# Reshaping a nanobody against a phage tail-collar fibre protein

The target is a phage tail-collar fibre protein from Salibacterium, or possibly one domain of it.

Target sequence: MAVKKAVTITRRTKSAEASAGVDTLTAIAQVGWGDGGHDSSTGDVNDPDPDGTQAAGEFLVKDIENVTVNGTNAVIEVVLSADEGNGRNISSVALYDEDADPVVFVNFSPKGKDSDTIIEIDLTEEH

Starting nanobody: QVQLQESGGGLVQAGGSLRLSCKASGITGLILEMTWYRQAPGKERELVALIVLGFGTDTVDSVKGRFTISRDNVQNTVYLEMNNLKPEDTAVYYCNALLLLTLEEYWGQGTQVTVSS

This is the structural model for those sequences.
């Protein structure tokens, strides 16, 4: 399976400001799901655009809701549910911070979505 | 203090299997990407496999079908399952982590894998 990532220019700027003591970085608050992370004719994974504003082919943005604590780690579940994204080949994801600024774009090999499937990403944060 | 600790290296005969582990500790926040690299004597370090956000994986063509990367979120550990090992796979294998929020990059000390013919 191929995967490509790009940390956004906006996140790089905010990280530099936080390192310099101007402010603190805000938490990850939303996930965007898309179907444009791949070339539809070849299936190849496209390079994400670090100047972009949303996931490639973004069709849904959801708040991050579910957190499970396992030891010193927090696991944040991000789910594309049974009634979301049906009929699409899912191939992109974006993370957004509390300011709605994009943080990272990830493109990956397309995954077919239908009402019988759920796509889940578990994000682990160590505390 | 952030530390990456590789383990699982050793001497194995061609055709054999090893599982490398990389345990991350002292990291606060999300890990964007964890990557295995290897470096054979006299060669430049090369990417072997990576995992992004704990789910998106890729491996280089030379090890496709033989090596698999995975993550255990509970133990905060990344694995490299190496099957059908060849003498060409002999190298020091290094674990690398890239943190999402700070963009800081960390390296382990490496673990030696030696595949005898």
């Amino acid at each position: 399976m191929a995967v490509k990532k790009a940390v956004t220019i906006t996140r790089r700027t905010k990280s530099a400001e936080a390192s310099a003591g101007v402010d603190t970085l805000t938490a990850i608050a939303q996930v965007g799901w898309g179907d444009g992370g791949h070339d539809s004719s070849t299936g190849d994974v496209n390079d994400p655009d670090p100047d972009g504003t949303q996931a490639a082919g973004e069709f849904l943005v959801k708040d991050i809701e579910n957190v499970t604590v396992n030891g010193t780690n927090a696991v944040i579940e991000v789910v594309l549910s049974a009634d979301e994204g049906n009929g699409r080949n899912i191939s992109s994801v974006a993370l957004y911070d509390e300011d709605a600024d994009p943080v990272v774009f990830v493109n990956f090999s397309p995954k077919g979505k239908d009402s019988d499937t759920i796509i889940e990403i578990d994000l682990t944060e160590e505390h | 203090q952030v530390q990456l600790q590789e383990s699982g290296g050793g001497l194995v005969q061609a055709g054999g299997s090893l599982r490398l582990s990389c345990k991350a500790s002292g990291i606060t926040g999300l890990i964007l990407e964890m990557t295995w690299y290897r470096q054979a004597p006299g060669k430049e370090r090369e990417l072997v496999a990576l995992i992004v956000l704990g789910f998106g994986t890729d491996t280089v063509d030379s090890v496709k079908g033989r090596f698999t990367i995975s993550r255990d979120n509970v133990q905060n550990t990344v694995y490299l399952e190496m099957n059908n090992l060849k003498p060409e796979d002999t190298a020091v294998y290094y674990c690398n982590a890239l943190l999402l929020l700070t963009l800081e990059e960390y390296w382990g000390q490496g673990t030696q894998v030696t595949v005898s013919s």

The site consists mostly of strands, including target residues 3–7, 103–108 and 119–126, along with nearby loops and a helical stretch. Numbering runs sequentially along each chain, not by an antibody scheme.

Nothing here is measured: all structures and binding effects are computed. Each candidate makes a swap in the incumbent, the best nanobody so far.

## 1. L30V

Q: What happens to predicted binding when the nanobody carries L30V?

A: It deteriorates sharply. L30, in CDR1, rests against the target's L123, T124 and E125, but valine yields no reliable pose. The shorter side chain may not reach that strand.

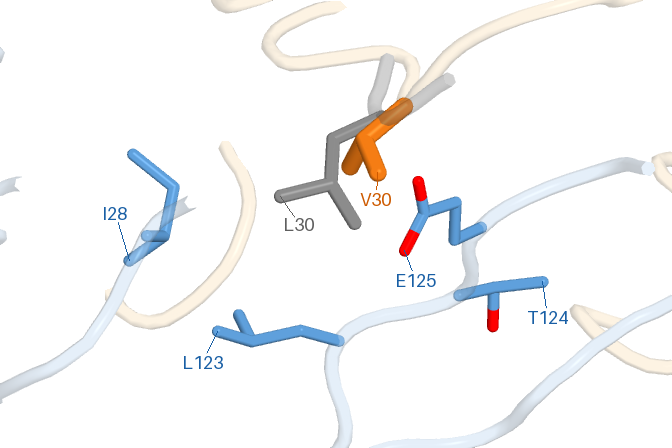
L30V on the earlier pose, with the old side chain gray, the new one orange and target I28, L123, T124 and E125 blue. Dashes in these pictures mark polar contacts in a single prediction; the text counts only contacts that most of the models share.

## 2. L30N

Q: What is the net predicted effect of L30N?

A: A large loss, with no dependable pose. Asparagine is close to leucine in size but polar, so it probably makes a poor partner for the target's greasy L123.

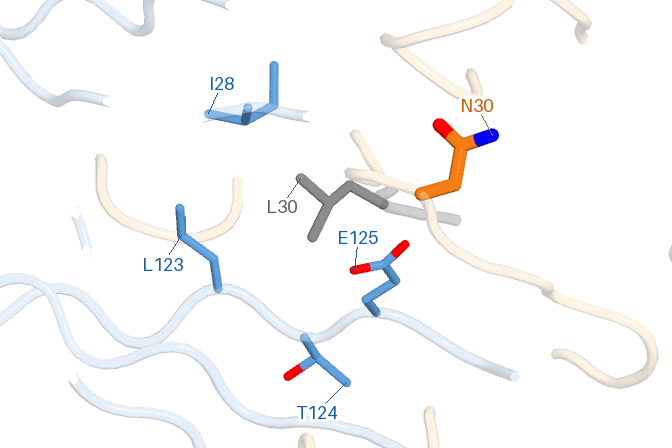
L30N on the earlier pose, beside target L123, T124 and E125.

## 3. L32E

Q: Is the L32E variant predicted to be a stronger binder or a weaker one?

A: Much weaker. CDR1's L32 lies against target K5 and V104, while the variant's placement is uncertain. Glutamate could pair with lysine, but burying a charge beside valine plausibly costs more.

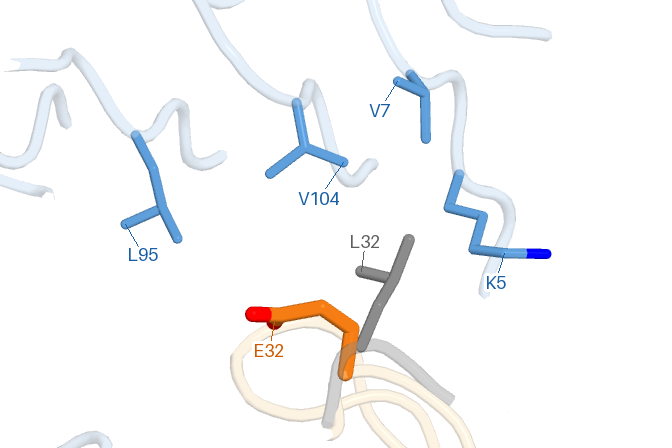
L32E on the earlier pose, near target K5 and V104.

## 4. L53Y

Q: Is L53Y deleterious to predicted binding?

A: Yes. L53, in CDR2, touches target L123, and tyrosine leaves the complex unresolved. Its rigid, hydroxyl-tipped ring may fit poorly where leucine sits.

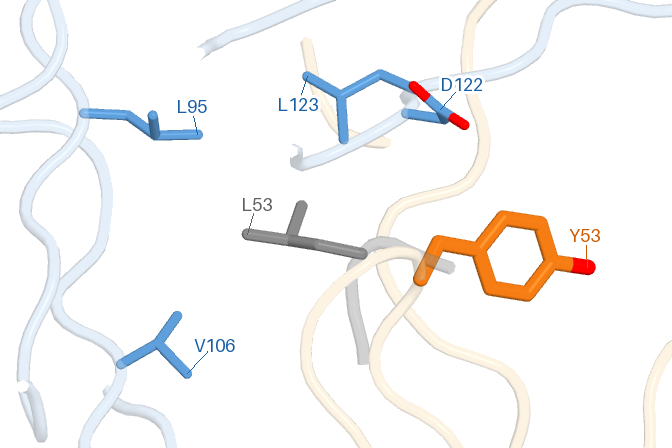
L53Y with target V106 and L123.

## 5. G56W

Q: How does modelled binding respond to G56W?

A: It stays about level. CDR2's G56 only grazes target M1 and V3. Tryptophan covers target A2, V3, F108, S109 and K111 and hydrogen-bonds to the S109 backbone, while nanobody L53 gains target V93, V106 and I121.

However, nanobody L32 loses target V104, and nanobody E33 and V52 stop packing against target K5. These changes may cancel out, and the incumbent stays.

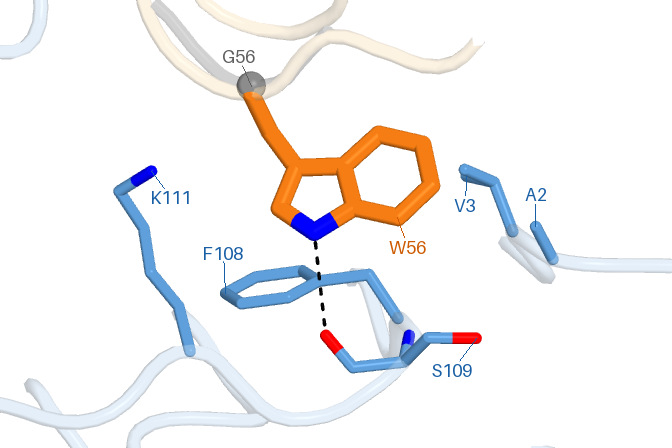
G56W with target V3, F108, S109 and K111, the old binder overlaid on the new pose.

## 6. L100Y

Q: What net effect on binding is expected from L100Y?

A: A heavy loss. CDR3's L100 nestles against target I28, V103 and V104, whereas tyrosine gives no trustworthy pose. It may be too long or too polar for this aliphatic patch.

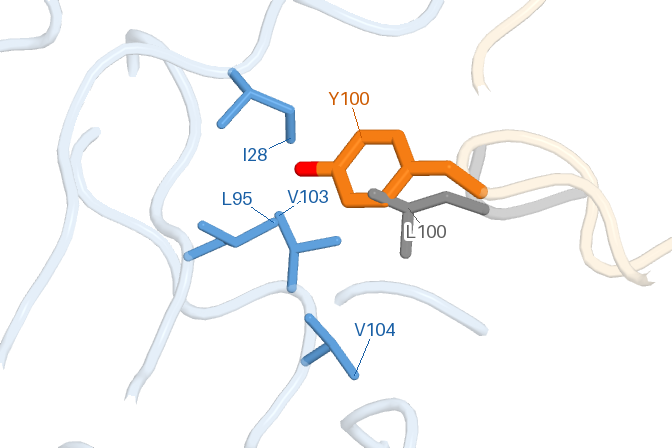
L100Y on the earlier pose, near target I28, V103 and V104.

## 7. D58S

Q: Should we expect D58S to bind more strongly than the incumbent, or more weakly?

A: Far more weakly, by prediction, and its pose is uncertain. CDR2's D58 leans on target A2, a modest contact that doesn't explain so large a drop.

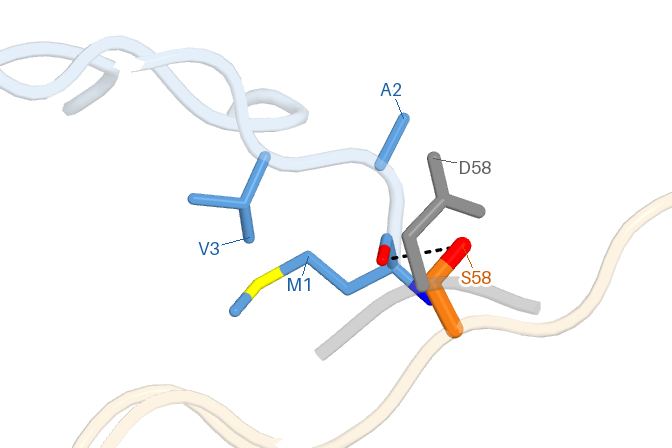
D58S beside target M1, A2 and V3.

## 8. T102I

Q: Does T102I harm computed binding?

A: Yes, severely. T102, in CDR3, merely brushes target S15 and L25, and isoleucine produces no settled complex. Those faint contacts leave the cause unclear.

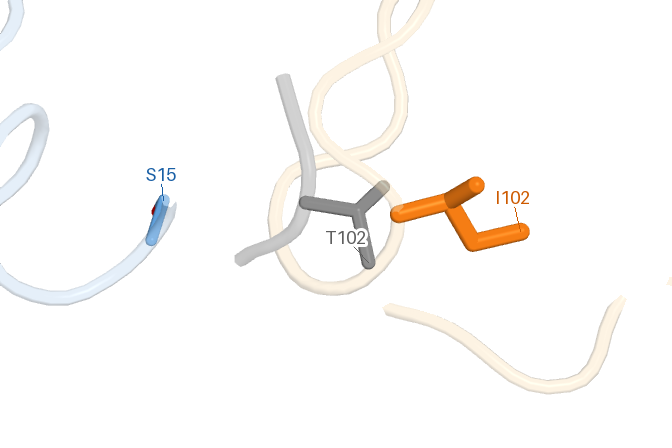
T102I on the earlier pose, near target S15.

## 9. L30F

Q: What happens to predicted binding with L30F?

A: It holds roughly steady. Phenylalanine keeps leucine's contacts with target L123, T124 and E125 and adds I76, without displacing the incumbent. Taken with valine and asparagine, this suggests the position needs a hydrophobe with at least leucine's reach.

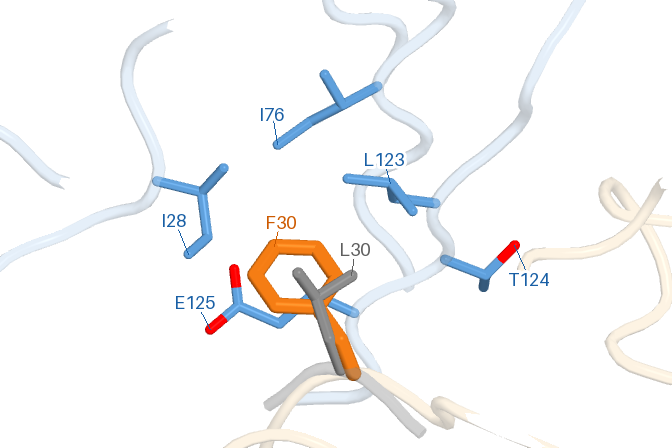
L30F with target I76, L123, T124 and E125.

## 10. F55M

Q: What is the net modelled effect of F55M?

A: Essentially none. CDR2's F55 sits against target F108 and I121. Methionine keeps both and adds V93 and V106, while nanobody D58 picks up target M1. A flexible hydrophobe apparently serves as well as a ring, and the incumbent keeps F55.

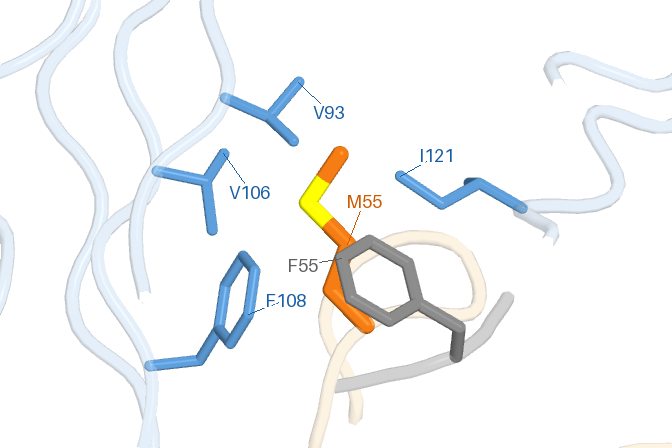
F55M among target V93, V106, F108 and I121.

## 11. L32F

Q: Does L32F make a stronger predicted binder or a weaker one?

A: A much weaker one, with no credible pose to replace leucine's fit against target K5 and V104. Given the glutamate result, this spot seems sensitive to shape as well as polarity.

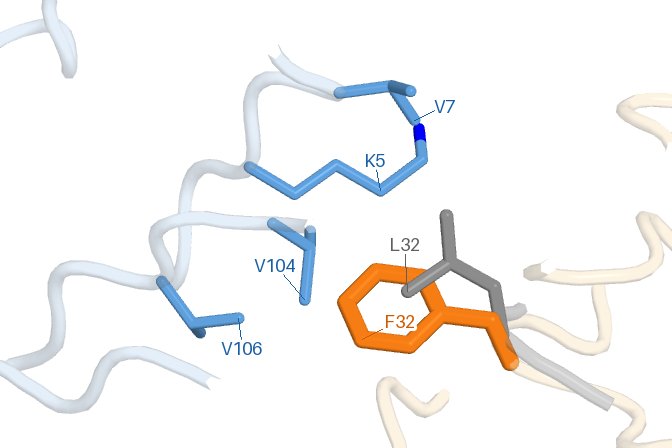
L32F on the earlier pose, near target K5 and V104.

## 12. G29L

Q: Is G29L expected to be deleterious to binding?

A: Yes, strongly, and the variant cannot be placed reliably. CDR1's G29 forms a backbone-to-backbone hydrogen bond with target E126. A side chain may crowd that close approach or bend the loop away.

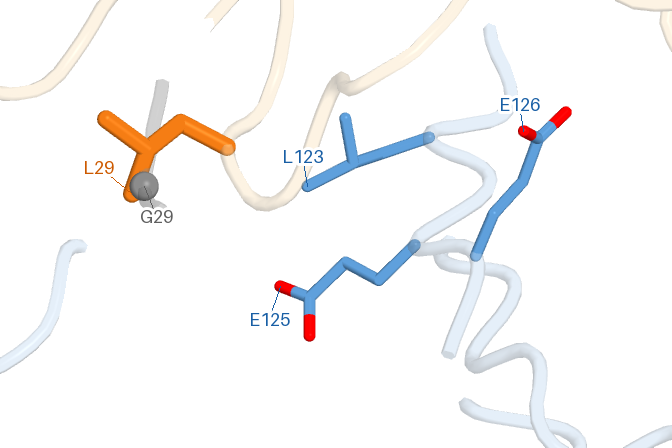
G29L beside target L123, E125 and E126.

## 13. L101I

Q: How does computed binding respond to L101I?

A: It deteriorates. CDR3's L101 touches target I28, while isoleucine leaves the pose in doubt. The two are isomers, so branching nearer the backbone may be the problem.

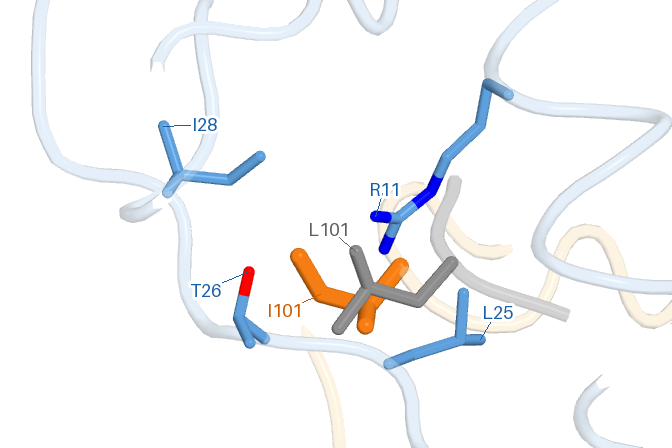
L101I with target L25, T26 and I28.

## 14. G56L

Q: What is the net predicted effect of G56L?

A: A gain, making this the new incumbent. Where glycine skimmed target M1 and V3, leucine settles against V3 and F108. Nanobody L53 gains target V106, and nanobody D58 hydrogen-bonds to the target's A2 backbone. In exchange, nanobody V52 loses target K5 and nanobody F55 loses target F108.

Unlike tryptophan, leucine spares the packing of nanobody L32 and E33, which may explain the difference.

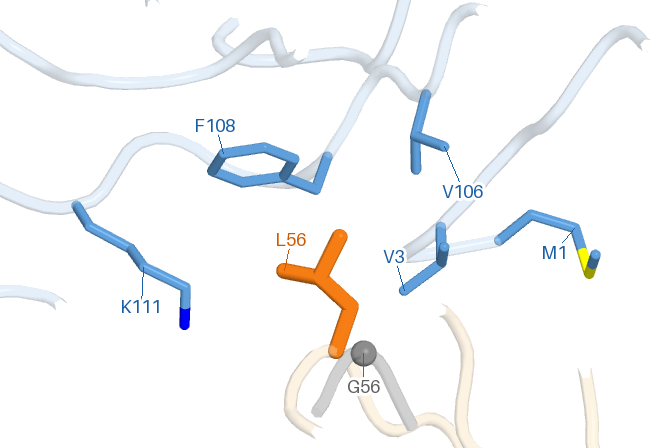
G56L with target V3, V106 and F108.

## 15. L98Y

Q: With L98Y added, is the predicted binder stronger or weaker?

A: Stronger, and it becomes the incumbent, carrying G56L forward. CDR3's L98 hardly reaches target K5, whereas tyrosine rests on target V7. Nanobody I27 gains target E126, although nanobody L100 lets go of target I28 and V104. The longer side chain plausibly closes a gap.

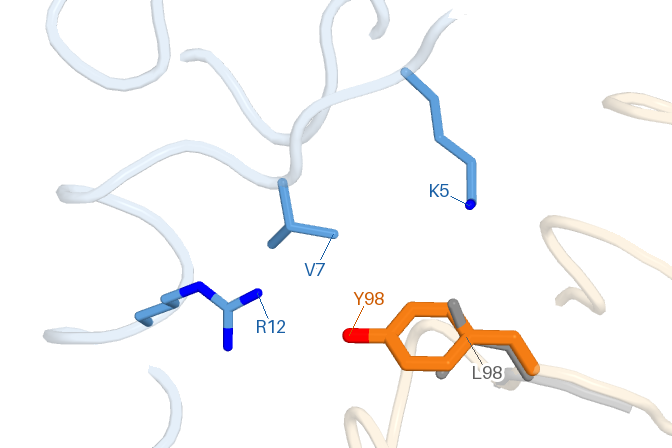
L98Y with target K5, V7 and R12.

## 16. L53E

Q: Is L53E deleterious to modelled binding?

A: Yes, greatly. The incumbent's L53 lies against target V106 and L123, and glutamate gives no convincing pose. A charge probably suits these neighbors poorly. Together with tyrosine, it suggests a preference for a compact nonpolar side chain.

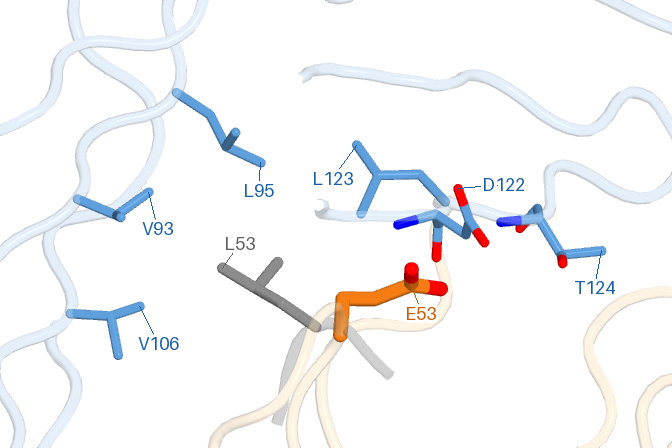
L53E on the earlier pose, near target V106, D122 and L123.

## What this target wants

The best design is G56L+L98Y. It is predicted to bind far better than the start, with a confidently modelled interface.

Final nanobody: QVQLQESGGGLVQAGGSLRLSCKASGITGLILEMTWYRQAPGKERELVALIVLGFLTDTVDSVKGRFTISRDNVQNTVYLEMNNLKPEDTAVYYCNAYLLLTLEEYWGQGTQVTVSS

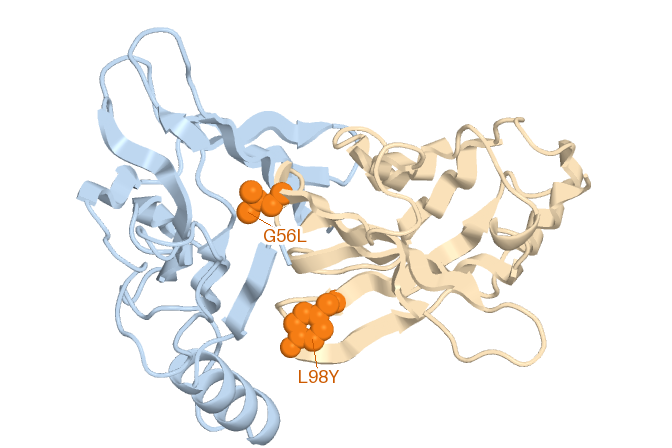
The final complex, with the target pale blue, the nanobody pale orange and the G56L and L98Y side chains as orange spheres.

The predictions favor hydrophobic side chains matched closely to the available space. In CDR1, that means leucine or phenylalanine at 30 against target L123, and leucine at 32 against target K5 and V104. CDR2 does best with leucine at 53 and 56, covering target V3, V106, F108 and L123, while 55 accepts phenylalanine or methionine against target I121. In CDR3, they favor tyrosine at 98 over target V7, leucine at 100 and 101, and threonine at 102.

Polar contacts frame this core. Nanobody I27, G29 and N76 hydrogen-bond to target E126, and nanobody E33 forms a salt bridge with target K5. Nanobody D58, N73 and L100 hydrogen-bond to target A2, T124 and R11, respectively. Of these polar interactions' positions, 29 and 58 appear best left as glycine and aspartate.

The predictions argue against shorter or polar residues at 30, negative charge at 32 or 53, aromatic rings at 32, 53 or 100, and isoleucine at 101 or 102. Extra contacts alone are not enough: the modelled gains come from enlarging residues that scarcely met the target, and at 56 moderate bulk beats the largest side chain.